The target is a TniQ family protein from Paenibacillus, possibly a single domain of it. Its site combines a hydrophobic helical surface with neighbouring loops, and the binder is a nanobody, numbered here sequentially along its chain. Every structure and binding outcome is a computational prediction, and none comes from an assay.

Target sequence: MVMYGGMPLPYPDELLYSVITRYHLRMNNSSPKWTFRELFGTDYVIPTLDLPSHFDNLSPRSQIMCITSDQWIDEHTLYSYYAPFLPQSRSRQLKQMMRSNDGSGIHTLVGITASSMERNSELHFCPSCYEEDIQRFGEPYWHRVHQAVGVMVCPEHRIVLHRITHPVSDRHGLTVLPIARHLFQSHPLVLPIRERTHLLLH

Starting nanobody: QVQLQESGGGLVQAGGSLRLSCAASAAISSKYAVGWYRQAPGKERAAAAAAILDAGTFAADSVKGRFTISRDNAKNTVYLQMNSLKPEDTAVYYCAAIRLLRVSESYWGQGTQVTVSS

This is the structural model for those sequences.
Amino acid sequence: MVMYGGMPLPYPDELLYSVITRYHLRMNNSSPKWTFRELFGTDYVIPTLDLPSHFDNLSPRSQIMCITSDQWIDEHTLYSYYAPFLPQSRSRQLKQMMRSNDGSGIHTLVGITASSMERNSELHFCPSCYEEDIQRFGEPYWHRVHQAVGVMVCPEHRIVLHRITHPVSDRHGLTVLPIARHLFQSHPLVLPIRERTHLLLH
Amino acid sequence: QVQLQESGGGLVQAGGSLRLSCAASAAISSKYAVGWYRQAPGKERAAAAAAILDAGTFAADSVKGRFTISRDNAKNTVYLQMNSLKPEDTAVYYCAAIRLLRVSESYWGQGTQVTVSS
């Protein structure tokens, strides 16, 4: 909205990437590069989906006075997914790196704990959350919990998450979850089945 | 509020095995990862293994292949099977239900001591 000149308020559990995508579309910028320059003060910052950095630049530039860098990190990134699996000193270091202008070591710092889990390379959503979001907020968005490594079932609706087929995604492009369902196709994730891991107690 | 109670700790010789149990007072919702943390003397508490409901399990590199997490939903109980124990595994082991993406809403057991003698 032109009156505010800043980022839209994040929705519950909304990933920062999703907030930036919604902002980018509303500003009608010709390139994500201009949006990143507005939000980060430089155009060679490309925020990652999971653990972006530069939050001390982003927070004041967002013009959302009630959301601090720490709150952005805690509530709108996957920091709170990885932090419980890290030693406390390492989780503090991770947050400081995410606030800072140098995020180059972030994934190395996290990879020791999460090395046995594959990182998601695609965006996921819950079809029931999709419909609910439209009813509550007028548009769908990307939820953090749906992007968490190892989460394949929506914790709220207990249905298998979906991926969008043929997504347009690149390092400089932004992937939106379209409000019109006919503009995209999706498929449920294929769950791994533990074929011989009969629970010992069954 | 769900409560967690650990049992099964004790003294064991190196190379031995031990099974820890974590009994929950009620079923733990899918919004939580249930797991085992450990704190060795002079070290920070760190995750050893965790189970995410319907998604799979995680094990720290230091215990991978030796520790296995499993669950019995009928008894609301999570287990940690520890094999090929080493003196370095000596620690207080805690059961925890970690609220996915909202760590402050997590809850913990009181801990059980595991001591591995050489």

In the first baseline, CDR3 lies along target Y81 and P84, with its L101 reaching R144 and V145. Binder A47, A50 and F58 surround target F85, while K31 in CDR1 forms a salt bridge with target E156.

The first mutant combines A50→V, I52→V and I98→K, and predicted binding is about unchanged. V50 still meets target F85, and V52 only grazes the surface. K98 hydrogen-bonds to the target's P84 backbone, but the pose shifts and binder Y37 loses its own bond there, so the exchange may simply cancel out.

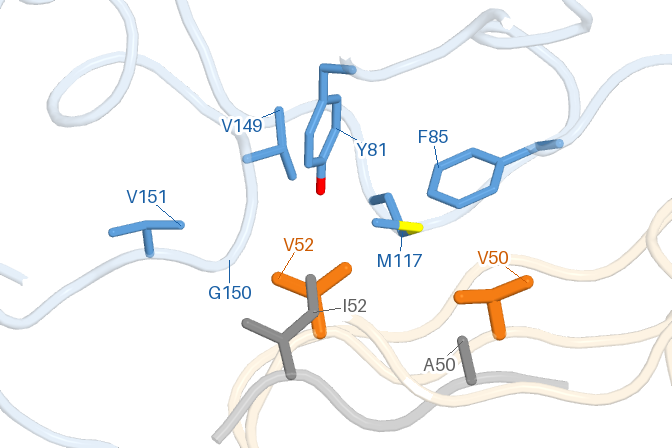
I52→V and A50→V near target Y81, F85, G150 and V151, with old side chains gray, new ones orange and target residues blue. The close-ups each come from a single predicted structure, whose polar contacts are dashed; only those that persist from model to model count as bonds in the text.

Introduced into CDR2, L53→K roughly conserves predicted affinity. The pose moves, but neither leucine nor lysine holds a steady contact with the target, so the added charge appears to have no partner.

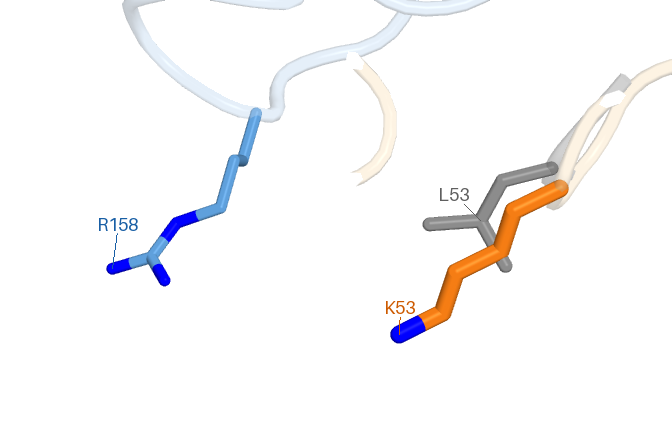
L53→K with target R158.

Introducing G56→P into CDR2 raises predicted affinity. Glycine makes no lasting contact, and proline only brushes target S116, M117 and R194. In the shifted pose, binder K31 packs against target E156, while L101 gives up target L78 and its backbone bond to R144. These contacts hardly explain the gain, though proline may usefully stiffen the loop. This mutant becomes the baseline.

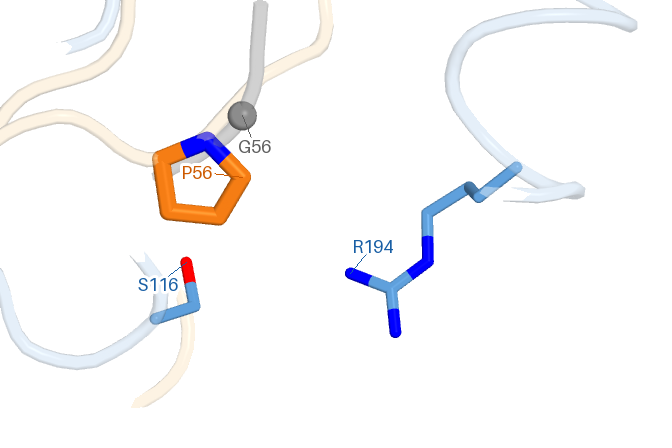
G56→P with target S116 and R194.

With L100→D in CDR3, the binder is predicted to engage the target far less readily. Leucine rests against target Y81, whereas the aspartate mutant has no reliable pose to inspect. Burying a carboxylate against that aromatic ring would probably be costly.

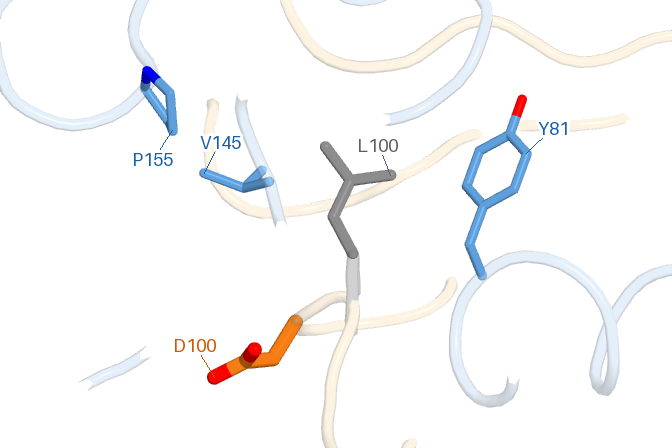
L100→D with target Y81, V145 and P155.

Carrying A55→R, the modelled complex appears more stable than the baseline. Alanine has no steady partner in the current pose. Arginine lies against target G150 and M152 and reaches E195, making a salt bridge and a backbone hydrogen bond. Its long stem and charged tip seem well matched to a nonpolar patch beside an acid. Binder A27 also meets target H202, and N73 meets H198. The mutation is carried forward.

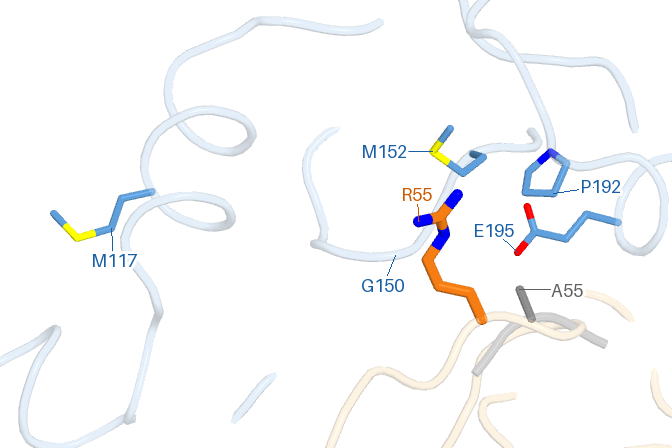
A55→R with target G150, M152, P192 and E195.

Together, S30→N, K31→R and L53→G are expected to improve binding. In CDR1, N30 packs against target V153, where serine only skimmed C154 and P155, and R31 keeps the salt bridge to E156. Glycine gives up the leucine's contact with target H198, while neighbouring D54 gains a backbone hydrogen bond to E195, despite bringing two acids close. Binder I52 leaves target Y81, and N73 loses its hydrogen bond to H198. No single mutation can take the credit, and all three enter the baseline.

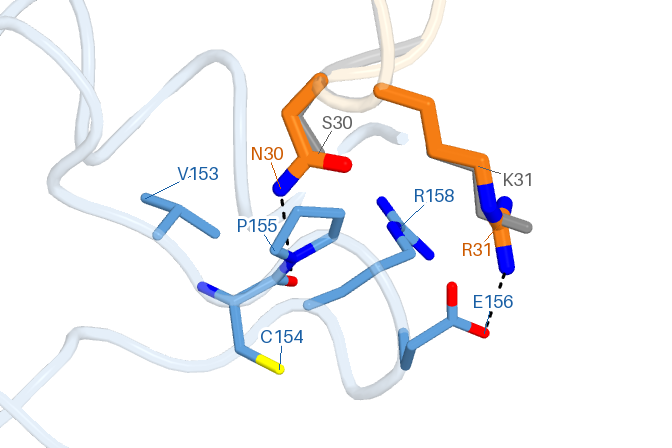
K31→R and S30→N with target V153, P155 and E156.

What N30→V produces is essentially unaltered predicted binding. Valine sits against target V153 just as asparagine does, suggesting that the amide is dispensable here. The baseline keeps N30.

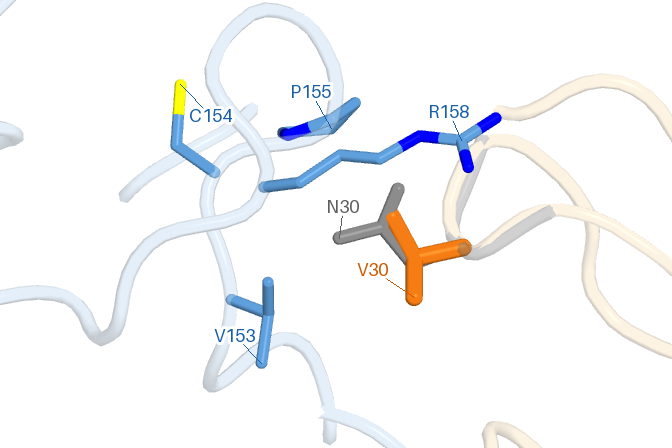
N30→V with target V153, C154 and P155.

Introduced together, I52→L, G53→E and L100→M compromise predicted affinity. L52 adds target V151 to its contact with G150, and M100 adds V151 while keeping Y81. E53, however, finds no stable partner, and binder D54 loses its backbone bond to target E195. Another acid near E195 is a plausible culprit, though it is not tested alone.

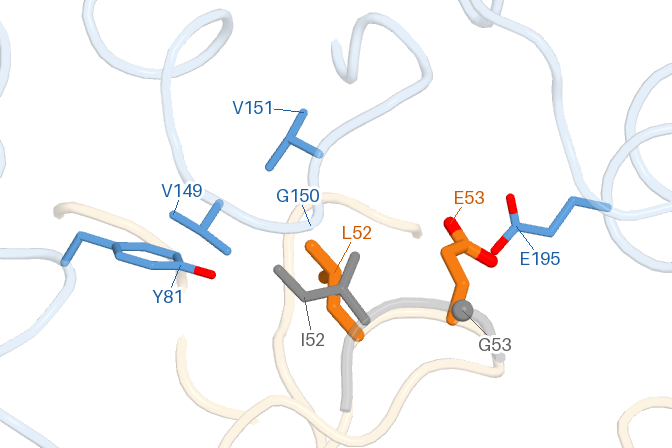
I52→L and G53→E with target G150, V151 and E195.

Introducing N30→S, R31→F and I98→N lowers predicted affinity sharply. No trustworthy pose emerges, so we can only reason from the baseline. Phenylalanine cannot replace the salt bridge to target E156, asparagine is a polar substitute for an isoleucine lying on P84 and F85, and serine may cover V153 less well. Their shares of the damage cannot be separated.

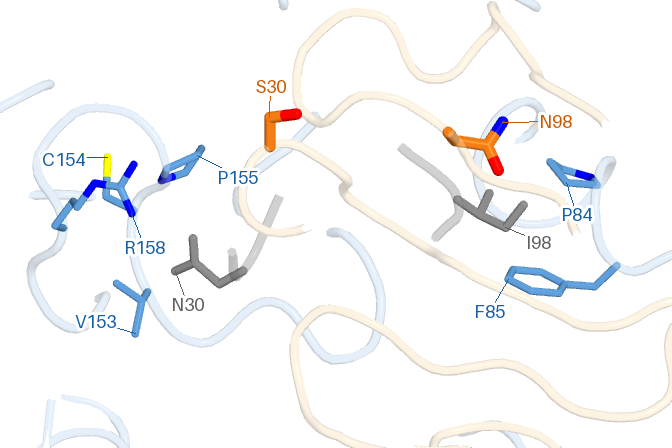
I98→N and N30→S with target P84, F85 and V153.

With L101→Q, the binder is predicted to bind far less readily. Leucine nestles among target S80, Y81, R144 and V145, and glutamine keeps only V145 while adding a hydrogen bond to D13. Binder N30 gains contacts, but R55 loses its bond to the target's G150 backbone, R71 its bond to R194, and N73 its contact with H198. A new hydrogen bond seems poor compensation for the leucine's hydrophobic packing.

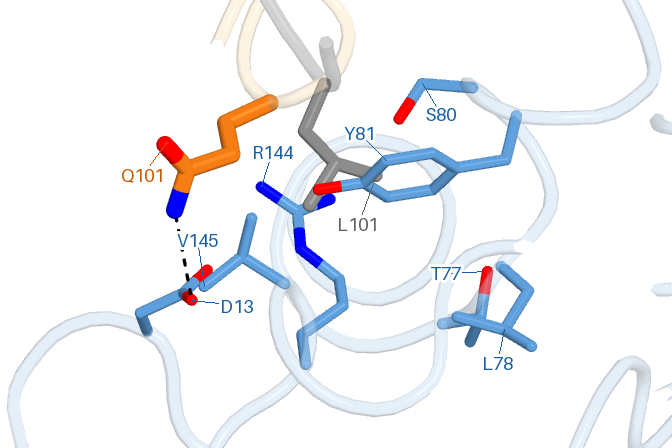
L101→Q with target D13, S80, Y81, R144 and V145.

Carrying T57→V, the modelled complex appears about as stable as the baseline. These similarly shaped residues both just graze target Y81, V149 and G150, and valine also brushes M117. Binder I98 slips off target F85 at no evident cost. T57 stays.

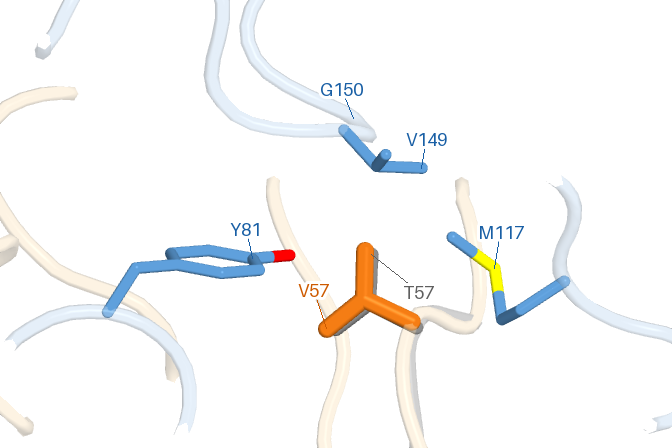
T57→V with target Y81, M117, V149 and G150.

The combination of A50→M, R55→W and F58→W is expected to weaken binding. M50 stays on target F85, but W58 leaves it for S116 and M117. W55 lies against target P192 and R194, abandoning the arginine's contacts with G150, M152 and E195. As the pose shifts, binder I52 moves from target G150 to Y81 and F85, and D54 loses a salt bridge to R194. The lost charge pairs may contribute, as may the added bulk.

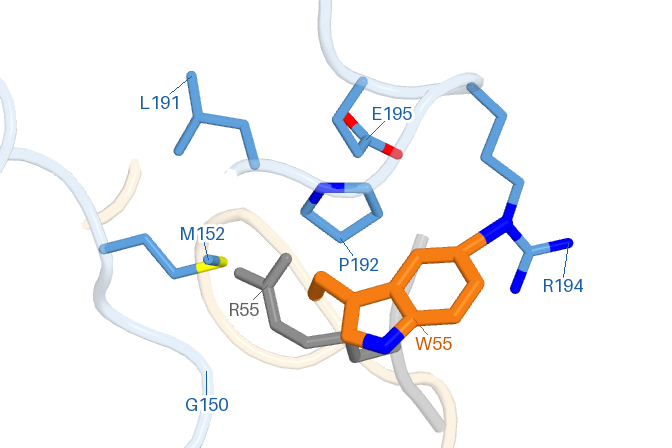
R55→W with target G150, M152, P192, R194 and E195.

What I52→V produces on its own is much the same predicted binding. Valine keeps target G150 and adds V151, so the isoleucine's extra carbon seems unimportant. The baseline retains I52.

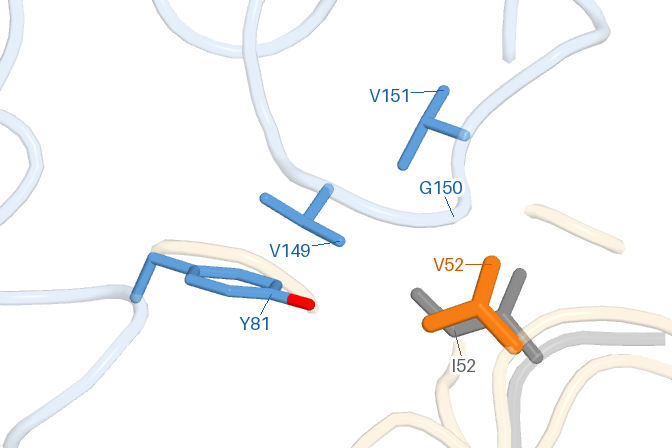
I52→V with target Y81, G150 and V151.

Introduced alone, F58→M reduces predicted affinity. Methionine still touches target F85 and also reaches I112. Binder A33 and Y37 close in on F85 while I98 loses it. The contacts give no clear explanation, but a rigid aromatic ring may fit against F85 better than a flexible chain.

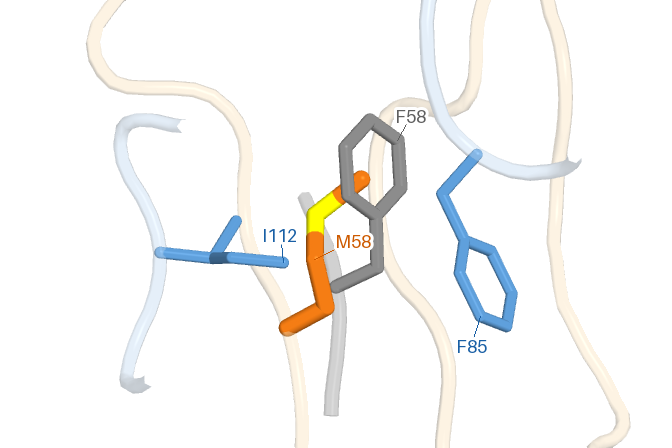
F58→M with target F85 and I112.

Introducing A50→P lowers predicted affinity. Proline meets target F85 as alanine does, but the pose shifts. Binder Y37 gains F85 and E44 bonds to target S89, while Y37 loses its hydrogen bond to P84 and D54 its bond to E195. Proline may distort the backbone at the base of CDR2.

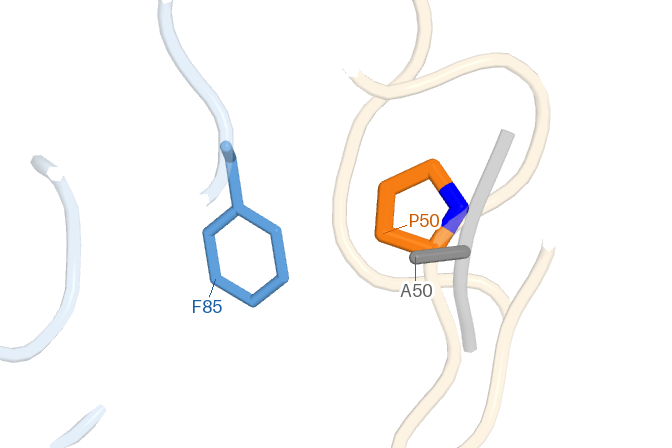
A50→P with target F85.

The best design overall carries S30→N, K31→R, L53→G, A55→R and G56→P. It is predicted to bind far better than the starting nanobody, with a confidently modelled interface.

Final nanobody: QVQLQESGGGLVQAGGSLRLSCAASAAISNRYAVGWYRQAPGKERAAAAAAIGDRPTFAADSVKGRFTISRDNAKNTVYLQMNSLKPEDTAVYYCAAIRLLRVSESYWGQGTQVTVSS

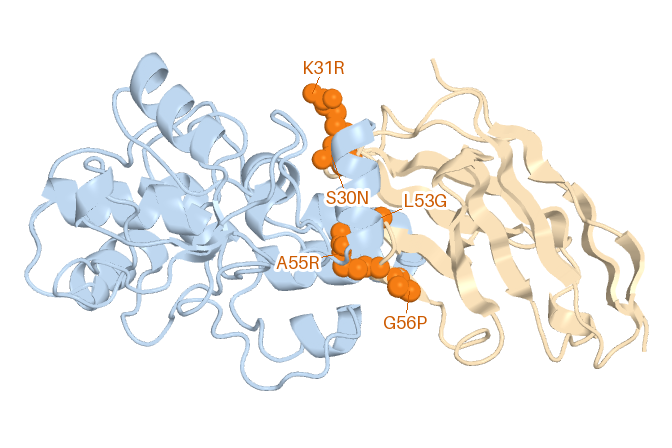
The final complex, with the target pale blue, the binder pale orange and side chains that differ from the start as orange spheres.

For this target, the predictions favor a hydrophobic centre with charge pairs around it. Binder L100 and L101 cover the patch around target Y81 and V145, while I98, a small A50 and an aromatic F58 gather around F85. At the edges, they favor a basic residue at binder 31 for target E156 and arginine at 55 for E195, with proline at 56 and D54 pairing with target R194. Valine is tolerated at binder 30, 52 and 57. The changes to avoid are an acid at 100, glutamine at 101, proline at 50 and methionine at 58. With less certainty, because they appear only in combinations, the same goes for an acid at 53, asparagine at 98 and aromatics in place of the arginines at 31 and 55.